Student: The target is a bacterial plasmid stabilization system protein: MAYAIEYSPDAVEHLDAMSARDQRRVLDSVERQLSHEPRVETRNRKPMRPNPLAPWELRIGDLRVYYDVMDAPEAVVQVLAVGIMRRNRIWIGGVEFEL

The starting binder is a nanobody, numbered sequentially along its chain: QVQLVESGGGLVQPGGSLRLSCVASGFTFSDEDHVYMGWFRQAPGKEREGLSRILVGSSILTSYSDSVKGRFTISRDNAKNTVYLQMNSLKPEDTAVYYCARANRLGSDAGGYDYWGQGTQVTVSS

Predicted starting complex, target first:
């Protein structure tokens, strides 16, 4: 089953602040890794404990993509936030999170 | 060669609506993963202003400037290689030439857009 990819307004603002190279890394990896089986845990797709960001994390080197998966009314992956890992801390929109 | 052709401009009264179209040729929306289409406008004597952006391809990614958020809606039809701008609740200050443009990165600044249409005039007046 193929999933459509949708970026939230918050995620778009996070992407807008990134370099063109990092934007391409996010877009490519999200399409490649989340269009199919977005709920299958891998080295790079991890379920998250309850937190204010999202139920799932995709890892792209030092970049982090936080997403949710909806099956109804349509199969959709919602990208909710994009951040960067630095020294074991995640930064999203200039705000540090401990997850 | 990439070409962008806008249409749908015209004269409309305040509070009215218009729908702009931008037909693209020289590339195919569905073949692209990193291409953005944008709508800009320029009134006489003013800088070109970015209004809205949309990622072409399969993913849904849009953004809007504060000046048009809630009133304008960007959309696309990949089968027709076309981007639309639905403009509602039009005001005299929306009077401008509207341009469709293409870029390969997300960003609001006009300098990141490599291809531009020739523009379509929108006039909002009593």
């Amino acid at each position: 089953m193929a999933y459509a990819i949708e970026y939230s307004p918050d995620a778009v603002e996070h992407l807008d602040a990134m370099s063109a190279r990092d934007q391409r890394r996010v877009l490519d990896s999200v399409e490649r890794q989340l269009s199919h089986e977005p709920r299958v845990e891998t080295r790079n797709r991890k379920p998250m404990r309850p937190n204010p960001l999202a139920p799932w994390e995709l890892r792209i080197g030092d970049l982090r993509v936080y997403y949710d998966v909806m099956d109804a009314p349509e199969a959709v992956v919602q990208v909710l936030a994009v951040g960067i890992m630095r020294r074991n801390r995640i930064w999203i929109g200039g705000v540090e999170f401990e997850l | 060669q990439v070409q962008l052709v806008e249409s749908g401009g015209g004269l409309v009264q305040p509070g009215g609506s218009l729908r702009l179209s931008c037909v693209a040729s020289g590339f195919t929306f569905s073949d692209e993963d990193h291409v953005y289409m944008g709508w800009f406008r320029q009134a006489p004597g003013k800088e070109r202003e970015g209004l809205s952006r949309i990622l072409v391809g399969s993913s849904i990614l849009t953004s809007y400037s504060d000046s048009v958020k809630g009133r304008f809606t960007i959309s696309r039809d990949n089968a027709k290689n076309t981007v639309y701008l639905q403009m509602n609740s039009l005001k005299p200050e929306d009077t401008a030439v509207y341009y469709c443009a293409r870029a390969n990165r997300l960003g609001s600044d006009a300098g990141g857009y490599d291809y531009w249409g020739q523009g379509t005039q929108v006039t909002v007046s009593s």

Where do they meet?

Tutor: The binder's CDR2 pairs with the target strand from I5 to Y7, while CDR1 and CDR3 meet a mostly helical surface spanning target V12 to E31. Every structure and outcome here is a computed prediction, not a laboratory measurement. Each mutant is built on and compared with the template, the best design so far.

Student: With H34W/A103S, does the binder hold on any differently?

Tutor: Yes, its predicted hold is far weaker. In CDR1, H34 touches target R24 and L27 and hydrogen-bonds to D28, while CDR3's A103 has no steady contact. The mutant has no reliable pose. Tryptophan may be too bulky, but neither replacement is isolated.

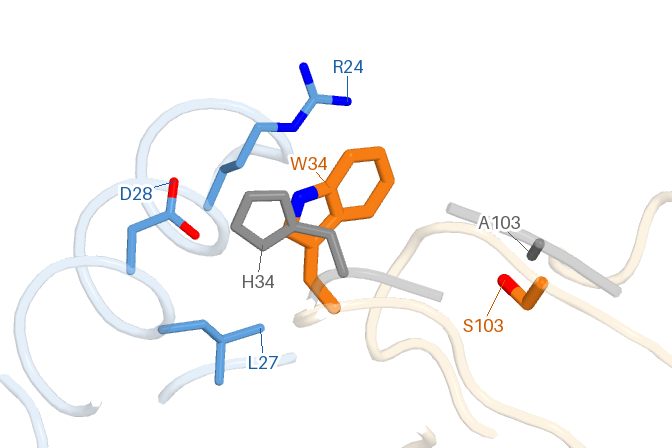
H34W/A103S near target R24, L27 and D28, with old side chains gray, new ones orange and target residues blue. These views use one predicted model apiece and draw its polar contacts as dashes; some don't hold up in repeat predictions, and the text doesn't count them.

Student: Does I60G/L106G make it stick better?

Tutor: No, predicted binding is far worse. Binder I60 pairs its backbone with target I5 and Y7 and touches E6; binder L106 rests against target L15 and D16. Glycines probably cost packing and loosen both loops, though the mutant's placement is uncertain.

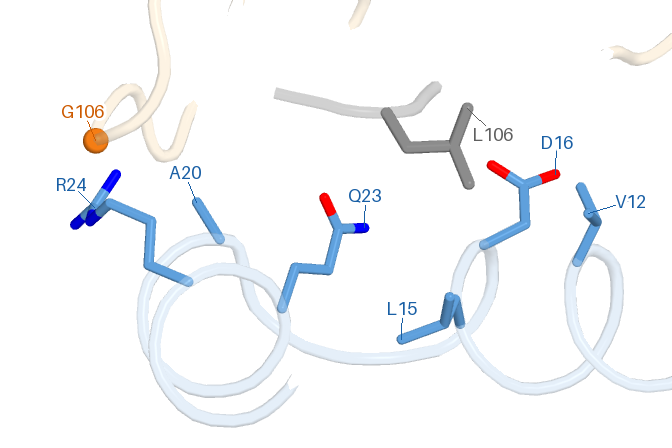
L106G, laid onto the template's pose, near target L15, D16 and Q23.

Student: Does I60M/L61I strengthen, weaken or preserve binding?

Tutor: It weakens it greatly, by this prediction. In CDR2, L61 nestles against target Y7 and V12. Isoleucine branches nearer the backbone and may fit poorly, but no dependable pose emerges, and methionine could also be responsible.

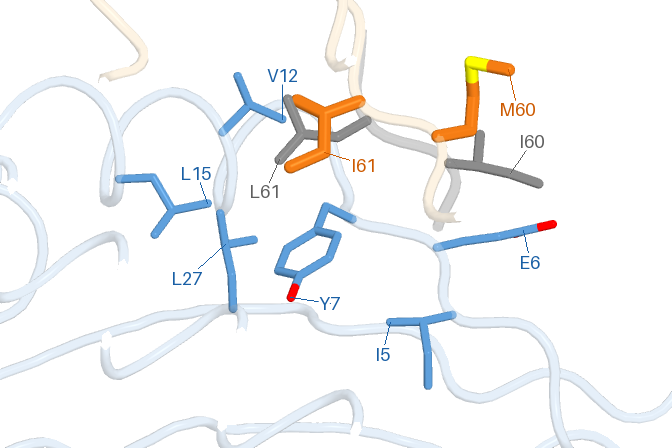
I60M/L61I near target I5, E6, Y7 and V12.

Student: Is L106W predicted to bind more strongly?

Tutor: No, more weakly. Besides its packing, this CDR3 leucine makes a backbone hydrogen bond to target Q23. A large indole might disturb both, though its position is unresolved.

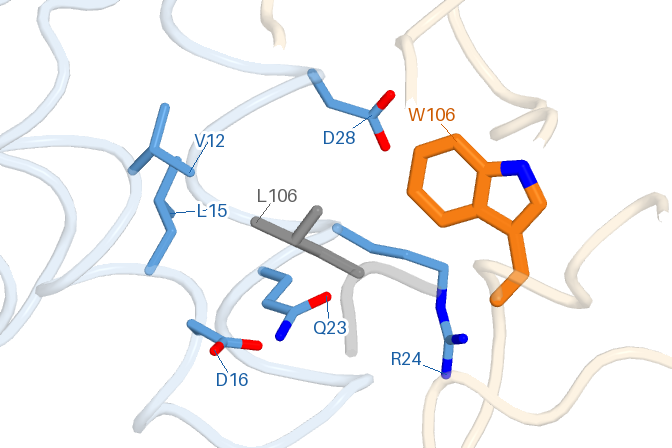
L106W, laid onto the template's pose, near target L15, D16 and Q23.

Student: Does S59G/I60G change the hold?

Tutor: Yes, the modelled hold drops sharply, leaving no trustworthy pose. Binder S59 lies against target I5 and Y7, beside the paired backbones. Consecutive glycines may make this stretch too flexible to pair well.

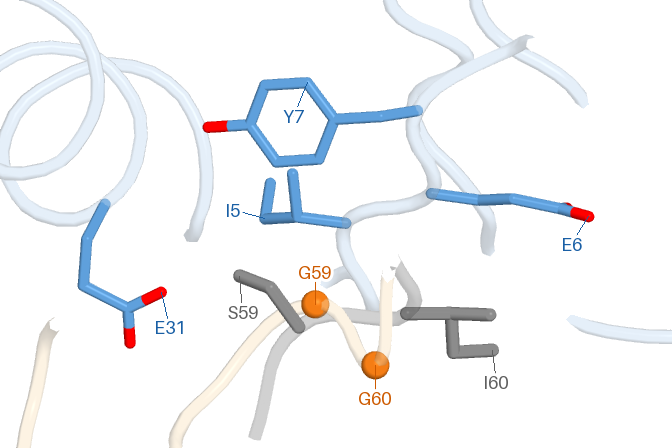
S59G/I60G, laid onto the template's pose, near target I5, E6 and Y7.

Student: Does L61F improve binding?

Tutor: No, it is predicted to be far worse. The space by target Y7 and V12 may suit leucine better than a rigid ring, although the mutant cannot be placed reliably.

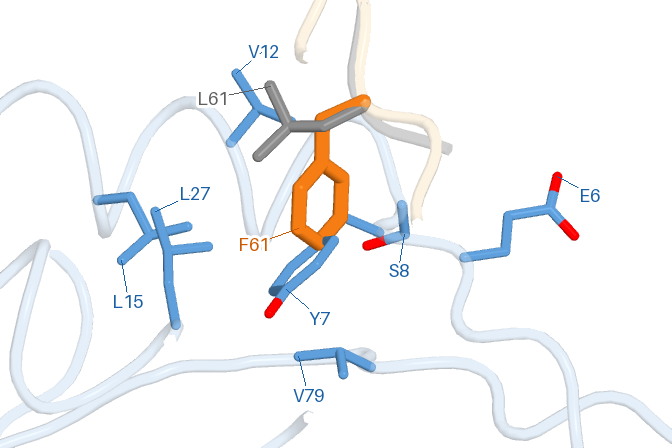
L61F near target Y7, V12 and L15.

Student: What is your estimate for D33R?

Tutor: It greatly strengthens predicted binding. In CDR1, D33 sits near the like charge of target D28. Arginine removes that repulsion and forms a salt bridge with target E31, which loses its hydrogen bond to binder S58. Better charge matching is the likely reason. This becomes the template.

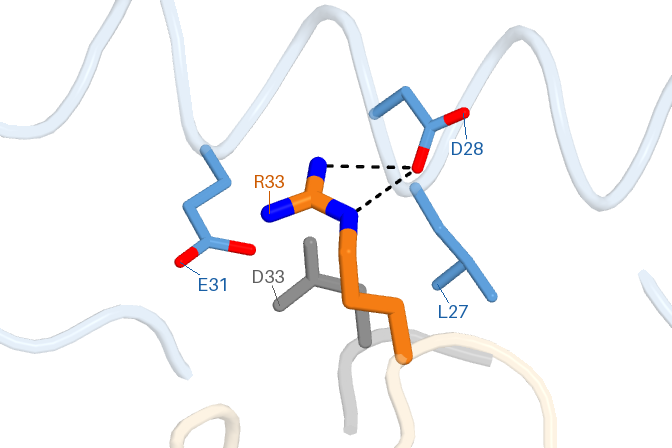
D33R near target L27, D28 and E31.

Student: Is S108K expected to bind more strongly?

Tutor: Yes, it appears stronger in the prediction. In CDR3, serine only grazes target D16, whereas lysine lies against it and forms a salt bridge with target E13. A long, positive side chain seems to suit this acidic patch. The template gains K108.

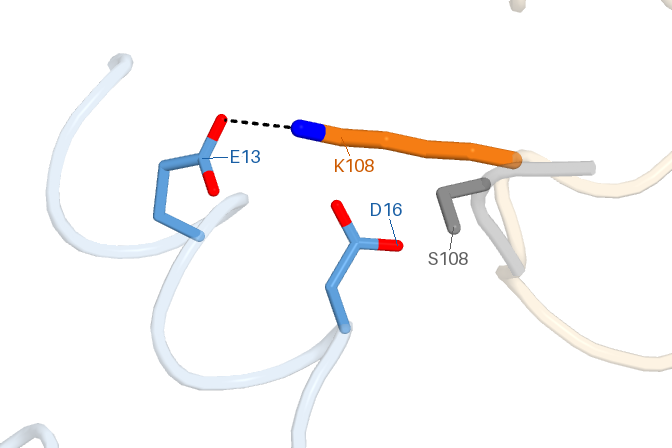
S108K near target E13 and D16.

Student: On this template, does L61F alter the hold?

Tutor: Yes, the computed hold is far weaker. Phenylalanine keeps target Y7 and V12 and reaches L15, but binder R105 loses its hydrogen bond to the target's M18 backbone. The ring may shift the binder, so extra contact need not help.

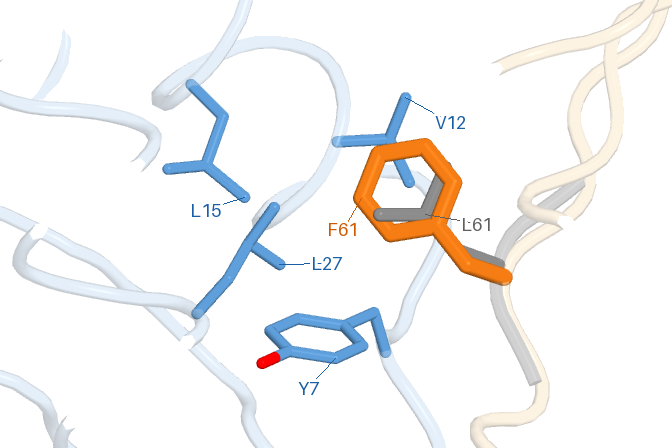
L61F near target Y7, V12, L15 and L27.

Student: Does S59G make it stick better?

Tutor: No, predicted binding is far worse, with no settled pose. Serine rests on target I5 here, and glycine may sacrifice both that contact and backbone stiffness.

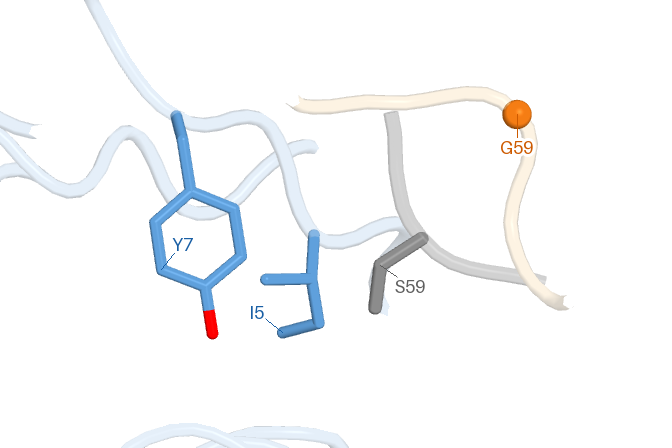
S59G, laid onto the template's pose, near target I5 and Y7.

Student: Would H34F strengthen, weaken or preserve binding?

Tutor: It weakens it greatly, as modelled. Phenylalanine still touches target R24, L27 and D28 but cannot make histidine's hydrogen bond to D28. That suggests a ring alone is insufficient.

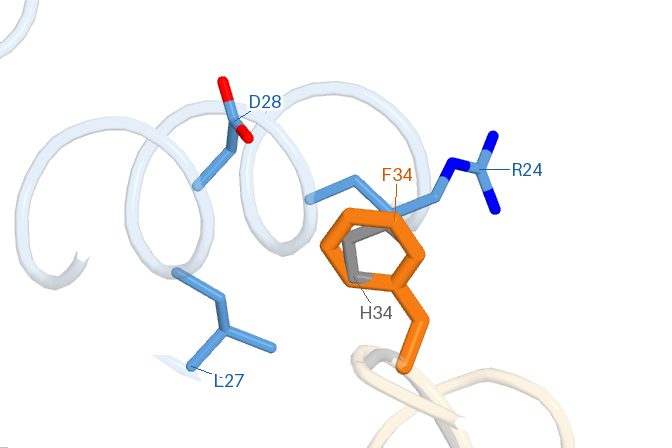
H34F near target R24, L27 and D28.

Student: Is R33T predicted to bind more tightly?

Tutor: No, more weakly. Threonine merely brushes target L27 and D28, apparently offering nothing to replace the salt bridge with E31.

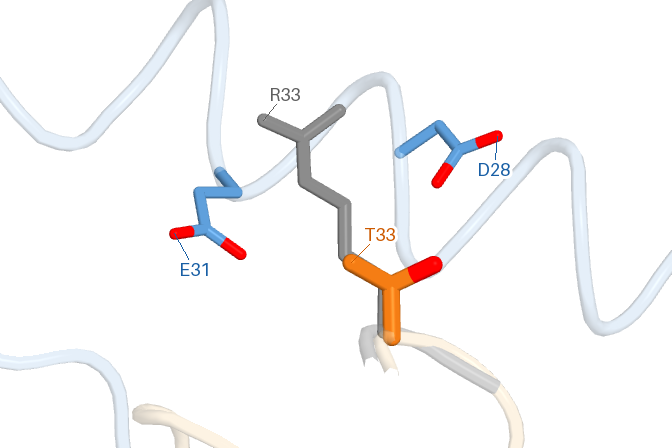
R33T near target D28 and E31.

Student: If we swap in Y36F/L106I, is the hold different?

Tutor: Yes, it is predicted to loosen. In CDR1, F36 presses against target L27, which tyrosine only skims. Binder I106 keeps target V12, L15 and the backbone bond to Q23, but its packing moves from D16 to Q23. The altered branching may be costly, though the replacements are not separated.

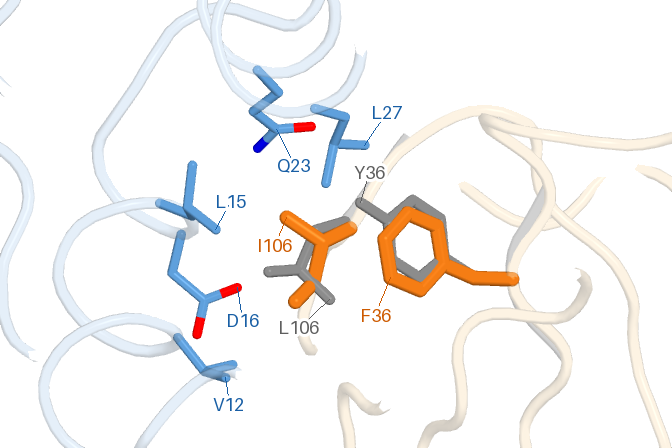
Y36F/L106I near target V12, L15, D16, Q23 and L27.

Student: Does S58G help it stick?

Tutor: No, predicted binding stays roughly level. This CDR2 serine's faint contact with target E31 disappears, while binder S59 gains contact with target Y7. The side chain seems dispensable, but the template stays unchanged.

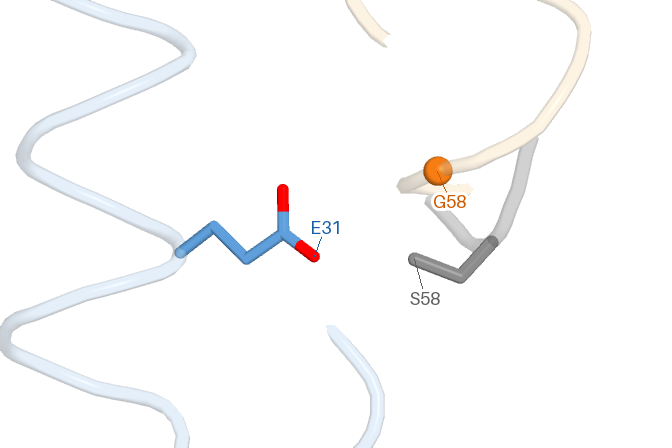
S58G near target E31.

Student: What is your estimate for Y36F/G107S?

Tutor: It strengthens predicted binding, and both replacements join the template. Binder F36 again settles against the hydrophobic target L27, while CDR3's S107, like glycine, hardly reaches target D16. Closer packing or a stiffer loop could help, but neither replacement can take sole credit.

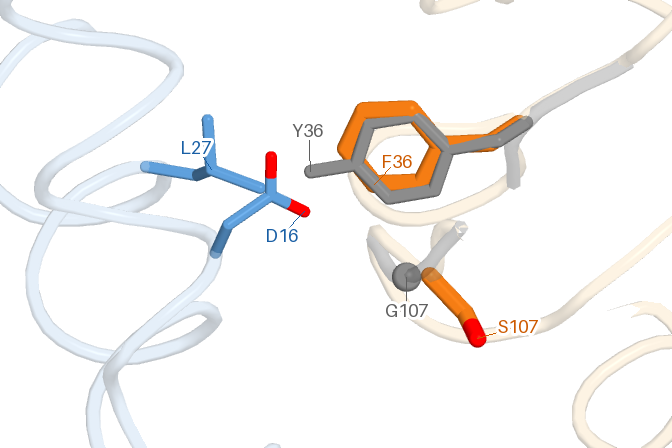
Y36F/G107S near target D16 and L27.

Student: Is R33S predicted to bind more strongly?

Tutor: No, it appears comparable, so R33 stays. The salt bridge goes, and binder H34 loses its packing against target D28. However, binder S33 hydrogen-bonds to target D28, and binder S58 to target E31. These bonds may supply the compensation threonine lacks.

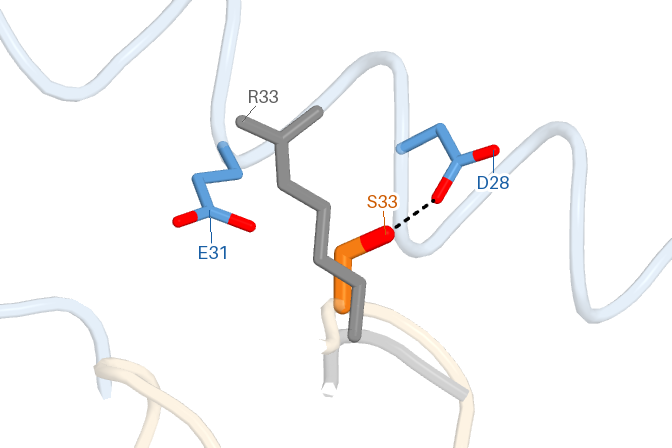
R33S near target D28 and E31.

Student: Which design ranks highest overall?

Tutor: The one carrying D33R/Y36F/G107S/S108K, predicted to bind far better than the start, with a confidently modelled interface: QVQLVESGGGLVQPGGSLRLSCVASGFTFSDERHVFMGWFRQAPGKEREGLSRILVGSSILTSYSDSVKGRFTISRDNAKNTVYLQMNSLKPEDTAVYYCARANRLSKDAGGYDYWGQGTQVTVSS

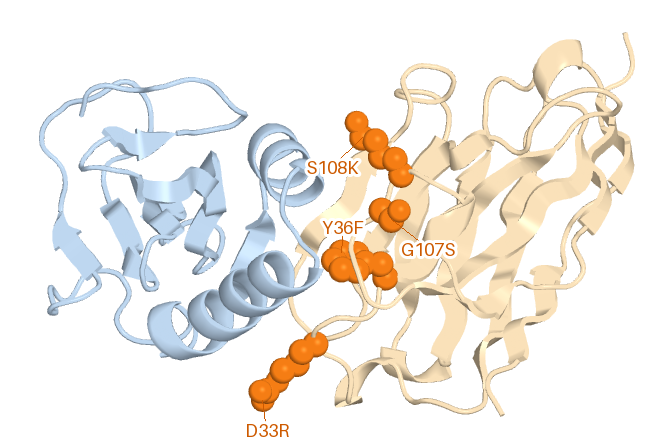
The final complex, with the target pale blue, the binder pale orange and side chains differing from the start as orange spheres.

Student: What does this target want from a binder?

Tutor: The predictions favor a CDR2 that pairs with the target strand through binder I60, flanked by S59 and L61. They favor leucine at binder 61 and 106, against the hydrophobic surface of target Y7, V12 and L15, and histidine at binder 34, which both packs and hydrogen-bonds. Binder F36, against target L27, is favored together with binder S107.

The acidic surroundings appear to want positive or hydrogen-bonding partners. Binder 33 does well with arginine or serine. Binder R53 forms a salt bridge with target D16, and binder K108 lies against that same residue, although its bridge to target E13 is absent from the final model.

The predictions argue against negative charge at binder 33, phenylalanine at 34, large aromatic rings at 61 or 106, and glycine at 59 or in the combinations tried at 60 and 106.